The target is a GFA family protein from an alphaproteobacterium, and the sequence shown may be only one domain of it. Proteins of this family typically hold zinc through conserved cysteines. The binder is a nanobody, a single antibody domain that reaches its target mostly through three loops, CDR1 to CDR3. Nobody has made or tested any of the binders described here: the structures are computed models, and every effect on binding is a prediction.

Target sequence: MKTGGCLCGAVRYELTGEVHDCYHCHCSICRKCQGAVYLTYASVDRSGFHLLTGEDALSTYQTSPALKRRFCSHCGCHVFGEMGDEISVSVGTLDDGADPGGREGRERHIFWESRCGWYEPDDALDKVTEFGS

Starting nanobody: EVQLVESGGGLVQPGGSLRLSCAASGRTFSKLKMGWFRQAPGKGRELVASITPKGDGTYYPDSVEGRFTISRDNAKRMVYLQMNSLRAEDTAVYYCAAKDLRGVPGERDYWGQGTQVTVSS

Predicted complex (target, then binder):
Amino acid sequence: MKTGGCLCGAVRYELTGEVHDCYHCHCSICRKCQGAVYLTYASVDRSGFHLLTGEDALSTYQTSPALKRRFCSHCGCHVFGEMGDEISVSVGTLDDGADPGGREGRERHIFWESRCGWYEPDDALDKVTEFGS
Amino acid sequence: EVQLVESGGGLVQPGGSLRLSCAASGRTFSKLKMGWFRQAPGKGRELVASITPKGDGTYYPDSVEGRFTISRDNAKRMVYLQMNSLRAEDTAVYYCAAKDLRGVPGERDYWGQGTQVTVSS
């Protein structure tokens, strides 16, 4: 079981489900939503994600018909995204910098074609266009 | 490869019940996240129920919560959707769908052909 939350502590969650995917997204929407070079997400089934406190502090910005992005209205921290029956946790919100899991054989950079041209990760992970089709 | 075949659709009165079945063929059924989607005429497909590979977690959108129940039998390679208190707006083609958790995020990898459910008086 893993726990996490926003910077100010108003939003807290726990993961009881298995993290089944982990990826680094370079798409322009992800970059602009967080003001970052890329964003790292861990995927769990919705049934394995539990919001413990802070429902009233969460705001929503819908970036596509399928994706709702949930962020803390007090501190601005983007905590997770909702896509149907899946939750994408912003891995930086995990307590103590915990390893999200779900990385072996799956961790990769997606939407690589939209990356910032002046910064390229120095790793051996796959770099794929779009979701890696 | 996985093949999915739905059955159990039909015509039912408002307030009635139906049970849809989905038979799966192929290896690894117990490793697939299963779901039911529906598509009304002129609309996109909508997830109405999903169940984890082991069957220990389910998800329903608000539109069907409390009325629909998904279940699975991994030994028989079956997925079921019990639909109670049916309403006219539940009229749609219902699809069984599966996702390999190693597949593309946000997509289903396998789809059945669909079964028609019609709710009318």

Residues are numbered sequentially along each chain, so the nanobody numbers do not follow an antibody numbering scheme.

The site on the target combines strand residues His20, Asp21, Tyr23, Asp45, Met83 and Glu86 with loop residues Arg46, Ser47, Gly84, Asp85, Arg106, Arg108 and Phe131. It is a mixed surface. Asp45, Asp85 and Glu86 carry negative charge, the arginines carry positive charge, and Tyr23 and Phe131 offer aromatic surface. The starting nanobody is the first incumbent, and each mutant is compared with whichever design is the incumbent at that point.

## Mutant 1: position 59

The substitution is Tyr59→Arg, in CDR2. In the incumbent, the Tyr59 ring rests against the target's Arg46 and Asp85. Predicted affinity for the Tyr59→Arg variant goes down, by a plain margin, and the starting design remains the incumbent. The model does not settle on a reliable placement for Arg59, so its contacts cannot be read. A likely reason is charge: the substitution puts a second positive group beside the target's Arg46, where an uncharged ring sat before.

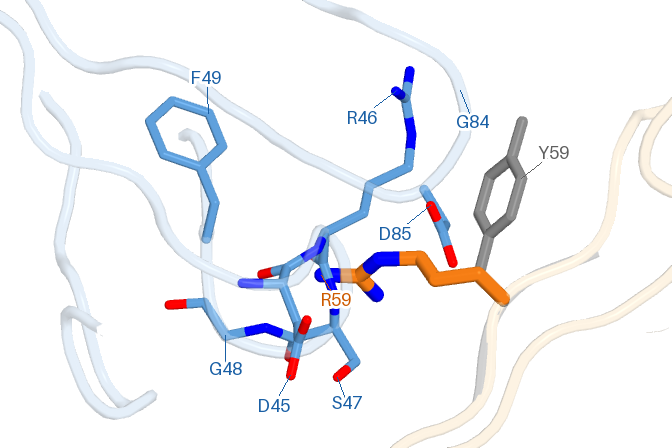
Tyr59→Arg laid onto the earlier design's pose, with the old side chain in gray, the new one in orange and target residues including Arg46 and Asp85 in blue. In every panel, a dashed line is a polar contact in that particular model; only those that persist from model to model count as bonds in the text.

## Mutant 2: positions 101 and 104

Two CDR3 substitutions come together, Leu101→Tyr and Val104→Thr. Leu101 lies against the target's His20, and its backbone hydrogen-bonds to Arg106. Val104 sits against Phe131. The predicted binding call for the pair against the target is a gain, and a large one, so both substitutions are carried forward. Tyr101 keeps the contacts of its predecessor and adds packing and a hydrogen bond to Asp45. Thr104 still lies against Phe131. The new contacts point to the tyrosine, whose polar hydroxyl suits an acidic neighbor better than leucine does, but the two changes are not separated.

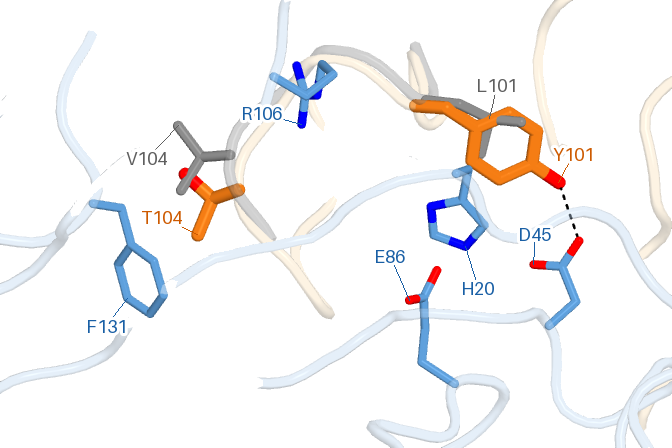
Leu101→Tyr and Val104→Thr, shown with target residues His20, Asp45, Glu86, Arg106 and Phe131.

## Mutant 3: positions 99 and 107

The substitutions are Lys99→Arg and Glu107→Met, both in CDR3. Lys99 comes near the target's Glu86 but makes little of it, and Glu107 has no lasting contact with the target. For Lys99→Arg with Glu107→Met, the modelled consequence for complex formation is a gain of plain size, and both join the incumbent. Arg99 now packs against Glu86 and forms a salt bridge with it, while Met107 remains without a lasting contact. The new pairing of opposite charges is the probable reason, though any share owed to Met107 is unknown.

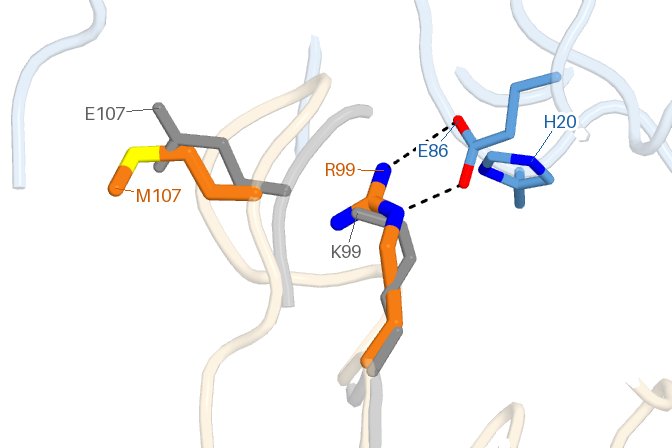
Lys99→Arg and Glu107→Met, shown with target residues His20 and Glu86.

## Mutant 4: positions 102 and 105

Here Arg102→Gln is paired with Pro105→Tyr, again in CDR3. The backbone of Arg102 hydrogen-bonds to the target's Arg106, and Pro105 packs against Phe131. Once both substitutions are in the sequence, affinity is expected to be much lower, so neither is kept. Neither new side chain is placed reliably in the model. The contacts therefore don't explain the drop, nor do they show which substitution matters more.

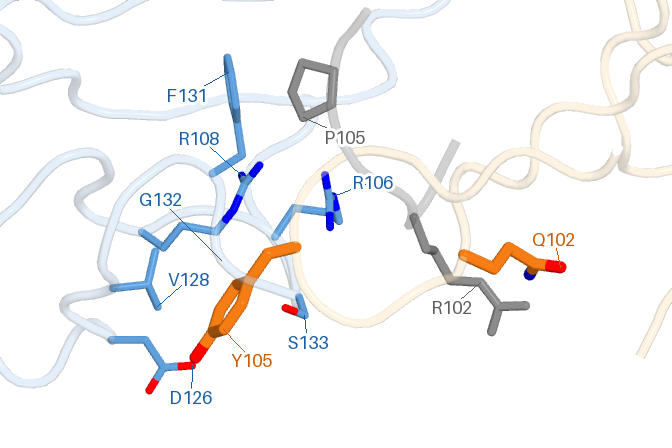
Arg102→Gln and Pro105→Tyr laid onto the earlier design's pose, with target residues including Arg106, Arg108 and Phe131.

## Mutant 5: positions 101 and 103

The binder is changed by Tyr101→Phe and Gly103→Leu. Tyr101 packs on the target's His20 and Asp45 and hydrogen-bonds to Asp45, while Gly103 only approaches Arg106. What follows for binding is a large predicted impairment, and the incumbent stands. The model gives no dependable position for either new residue. Phenylalanine keeps the aromatic ring but lacks the hydroxyl, so losing the polar link to Asp45 may contribute. The bulkier Leu103 could matter too, and the pair cannot be split.

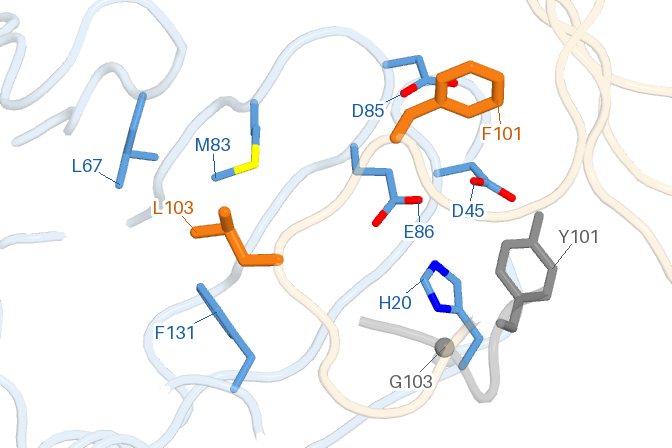
Tyr101→Phe and Gly103→Leu laid onto the earlier design's pose, with target residues including His20, Asp45 and Glu86.

## Mutant 6: position 33

A single substitution, Lys33→Leu, falls in CDR1. Lys33 forms salt bridges with three acidic target residues, Asp45, Asp85 and Glu86. Predicted affinity for the Lys33→Leu variant goes down sharply, and lysine stays. Leu33 has no reliable modelled placement. The probable reason is simple: leucine has no charge to offer three acids.

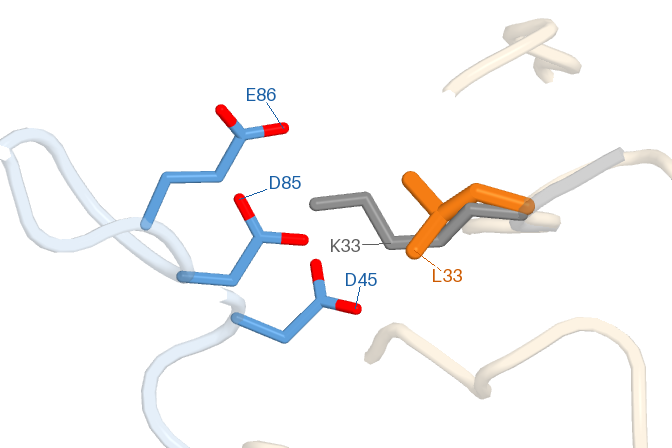
Lys33→Leu laid onto the earlier design's pose, with target residues Asp45, Asp85 and Glu86.

## Mutant 7: position 99

Arg99→Leu is tried alone. Arg99, in CDR3, packs on the target's Glu86 and is salt-bridged to it. The predicted binding call for Arg99→Leu against the target is a loss, and a large one, so arginine is retained. The model leaves Leu99 without a trustworthy position. Leucine keeps some bulk but gives up the positive charge, which is probably what Glu86 requires here.

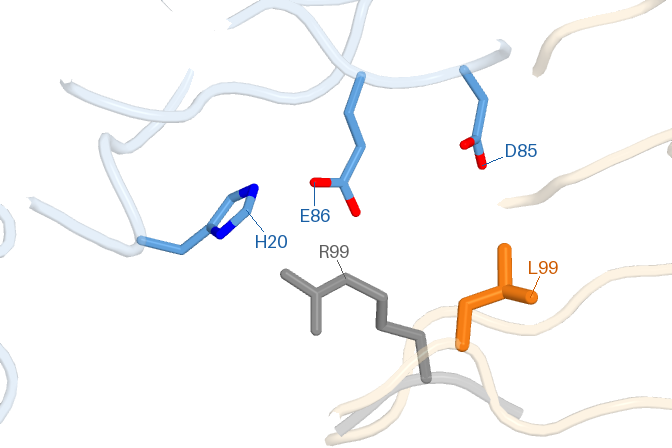
Arg99→Leu laid onto the earlier design's pose, with target residues His20, Asp85 and Glu86.

## Mutant 8: positions 99 and 101

This mutant combines Arg99→His with Tyr101→Asn. Arg99 holds Glu86 by packing and a salt bridge, and Tyr101 packs on His20 and Asp45 with a hydrogen bond to Asp45. For Arg99→His with Tyr101→Asn, the computed consequence for complex formation is a heavy loss, and the incumbent is unchanged. Neither replacement is reliably placed. Histidine is usually only partly charged near neutral pH and asparagine has no aromatic ring, so either could weaken its contact; their shares are not resolved.

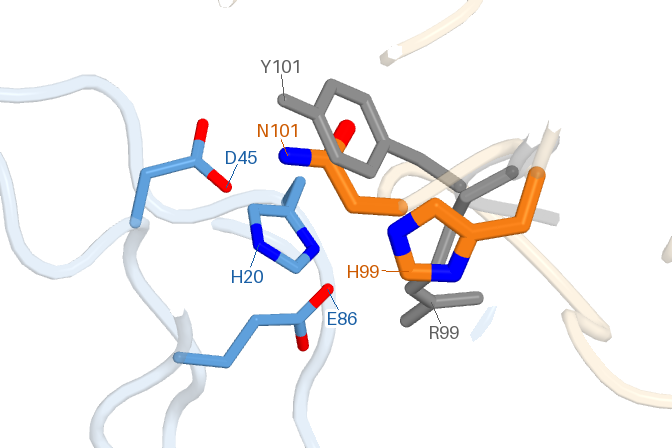
Arg99→His and Tyr101→Asn laid onto the earlier design's pose, with target residues His20, Asp45 and Glu86.

## Mutant 9: position 33

The substitution is Lys33→Ser. As before, Lys33 is salt-bridged to the target's Asp45, Asp85 and Glu86. Once Lys33→Ser is in the sequence, affinity is predicted to be far lower, and the substitution is dropped. Ser33 has no dependable pose. Serine is polar, but it is short and uncharged, so polarity alone probably cannot replace the lysine.

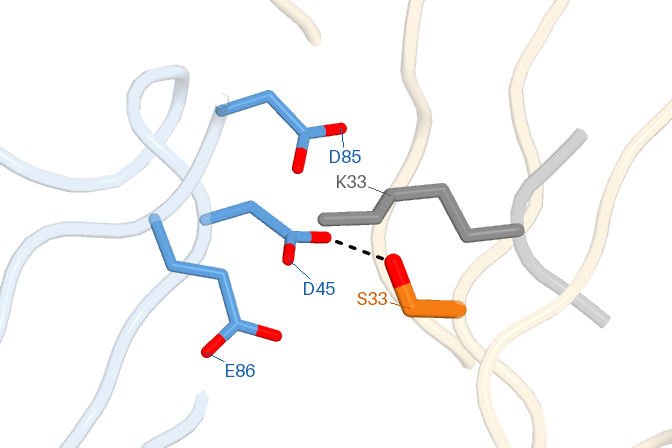
Lys33→Ser, shown with target residues Asp45, Asp85 and Glu86.

## Mutant 10: positions 99 and 101

The binder is changed by Arg99→Lys and Tyr101→Leu, which restores the starting residues at both positions. At stake are the Arg99 salt bridge to Glu86 and the Tyr101 contacts with His20 and Asp45. What follows for binding is a large predicted impairment, and both substitutions are discarded. Lys99 is close to Glu86 without engaging it firmly. Leu101 packs on His20 and hydrogen-bonds to it through its backbone, but no longer reaches Asp45. Elsewhere, the Lys33 side chain gains a hydrogen bond to the backbone of Asp85, and Arg102 exchanges its backbone bond to Arg106 for a side-chain bond to the backbone of the target's Gly105. The likely reason is that these gains do not offset the weakened polar contacts with Glu86 and Asp45.

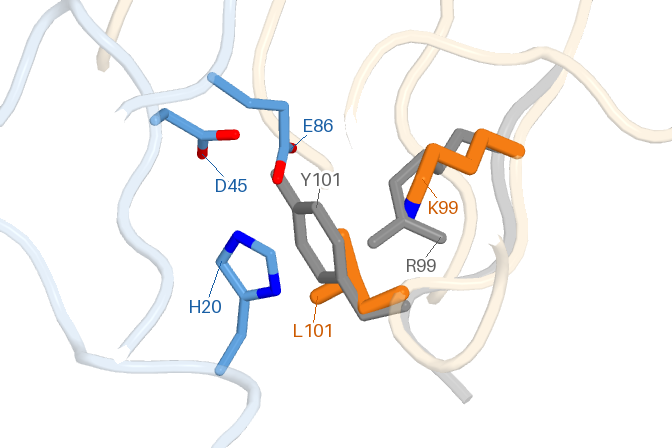
Arg99→Lys and Tyr101→Leu, shown with target residues His20, Asp45 and Glu86.

## Mutant 11: position 108

Arg108→Phe is a single substitution near the end of CDR3. Arg108 forms a salt bridge with the target's Asp85. Predicted affinity for the Arg108→Phe variant goes up, by a plain margin, and Phe108 is carried forward. Phe108 is near Asp85 but has no firm hold on it. Pro105 gains packing on Tyr23, while Ser50 loses its packing on Asp85. Lys33 still pairs with Asp85, which may make the second positive charge dispensable, but the contacts do not fully account for an improvement.

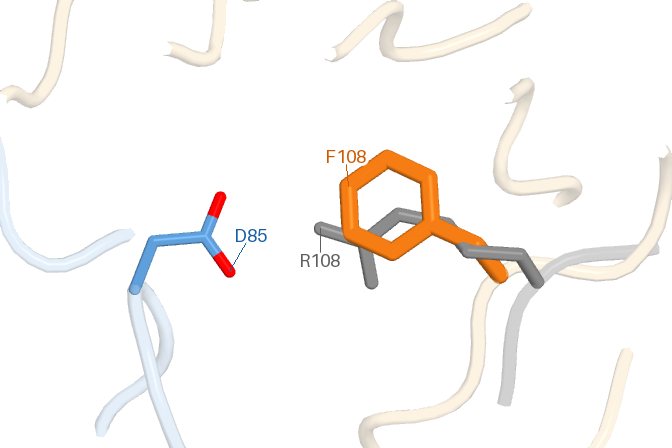
Arg108→Phe, shown with target residue Asp85.

## Mutant 12: positions 59 and 106

Tyr59→Arg returns, now on the newer incumbent and joined by Gly106→Ala. Tyr59 packs on the target's Arg46 and Asp85; Gly106 lies near Met83 and Glu86 without a firm contact. The predicted binding call for the pair against the target is a loss, and a large one, so neither is kept. Arg59 packs only on Asp85. Ala106 packs on Met83 and its backbone hydrogen-bonds to Glu86, but Leu47 loses Asp85 and the backbone of Tyr101 loses Arg106. Like charges at Arg59 and Arg46 again offer a plausible reason, with the part played by Ala106 unresolved.

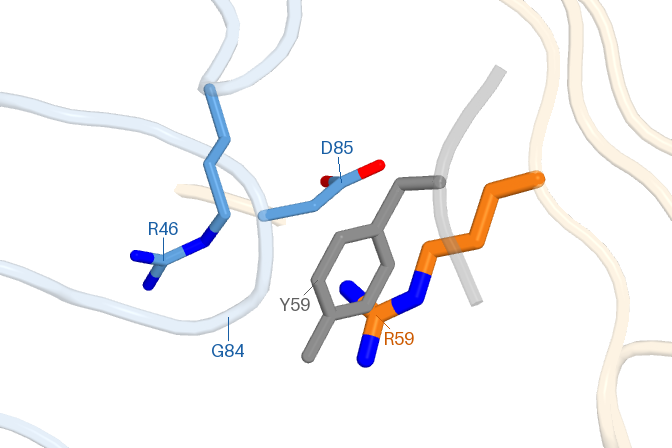
Tyr59→Arg, shown with target residues Arg46, Gly84 and Asp85.

## Mutant 13: positions 103 and 108

The substitutions are Gly103→Asp and Phe108→Trp. Gly103 approaches the target's Arg106, and Phe108 approaches Asp85, neither with a firm contact. For Gly103→Asp with Phe108→Trp, the expected consequence for complex formation is a loss of plain size, and the incumbent holds. Asp103 and Trp108 make the same loose approaches as the residues they replace, so the contacts do not explain the result.

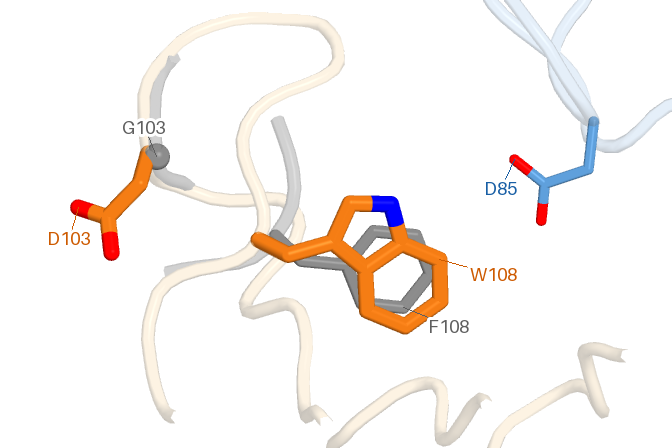
Gly103→Asp and Phe108→Trp, shown with target residue Asp85.

## Mutant 14: position 99

Arg99→Ala removes most of the side chain that packs on and salt-bridges Glu86. Once Arg99→Ala is in the sequence, affinity is predicted to be much lower, and arginine stays. Ala99 has no lasting contact, and Lys33 also loses its salt bridge to Glu86. Lys33 and Ser50 gain packing on Asp85, and the backbone of Gly106 gains a hydrogen bond to Glu86. These presumably do not make up for the lost charge pairing.

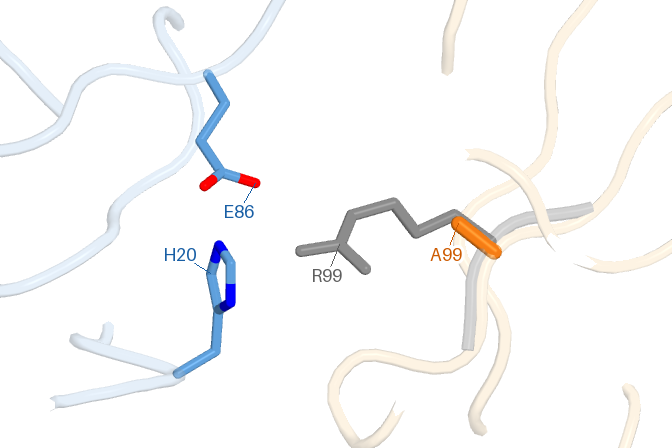
Arg99→Ala, shown with target residues His20 and Glu86.

## Mutant 15: positions 99 and 102

The binder is changed by Arg99→Gln and Arg102→Glu. Arg99 has its salt bridge to Glu86, while Arg102 packs on the target's Arg106 and hydrogen-bonds to it through its backbone. What follows for binding is a large predicted impairment, and neither substitution is adopted. Gln99 does hydrogen-bond to Glu86, and Glu102 keeps both contacts with Arg106, but Lys33 loses its salt bridge to Glu86. A neutral glutamine probably makes a weaker partner for an acid than arginine does, though the effect of Glu102 is not isolated.

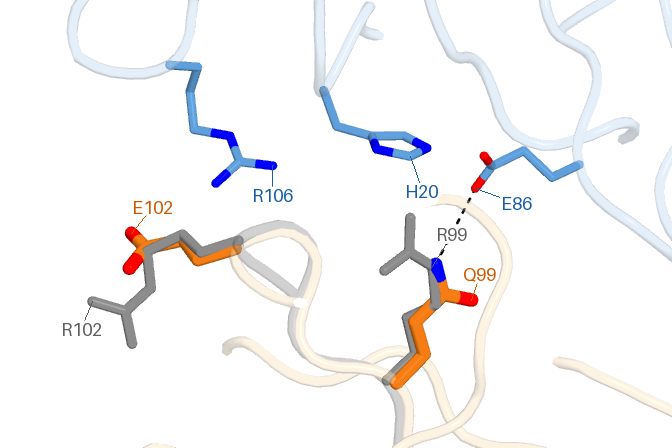
Arg99→Gln and Arg102→Glu, shown with target residues His20, Glu86 and Arg106.

## The best design and what the target wants

The overall best is the incumbent set by mutant 11. It carries Lys99→Arg, Leu101→Tyr, Val104→Thr, Glu107→Met and Arg108→Phe, and is predicted to bind far better than the starting nanobody.

Final nanobody: EVQLVESGGGLVQPGGSLRLSCAASGRTFSKLKMGWFRQAPGKGRELVASITPKGDGTYYPDSVEGRFTISRDNAKRMVYLQMNSLRAEDTAVYYCAARDYRGTPGMFDYWGQGTQVTVSS

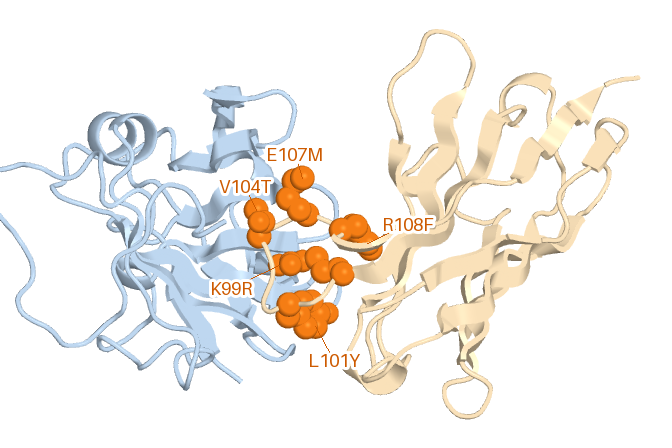
The whole final complex, with the target in pale blue, the binder in pale orange and the side chains that differ from the start as orange spheres.

The predictions favor a binder that meets the target's acidic patch with well-placed positive charge. Position 33 needs its lysine, facing Asp45, Asp85 and Glu86: leucine and serine, each tried alone, are both predicted to be far worse. Position 99 favors arginine against Glu86. Leucine and alanine fail there in isolation, and histidine, lysine and glutamine do so only alongside other changes. More positive charge is not always better, however, since phenylalanine is favored over arginine at position 108, for reasons the contacts leave partly open.

Position 101 favors tyrosine, which joins an aromatic ring beside His20 to a polar contact with Asp45. Phenylalanine, asparagine and leucine all accompany losses, but always with a partner substitution. Position 59 also favors tyrosine, and arginine beside the target's Arg46 is best avoided.

Around Arg106 and Phe131, the evidence supports caution more than rules. Arg102 and Pro105 are best kept, as are Gly103 and Gly106, although their changes were never tested alone. Thr104 and Met107 belong to the best design, but their own contributions remain unknown.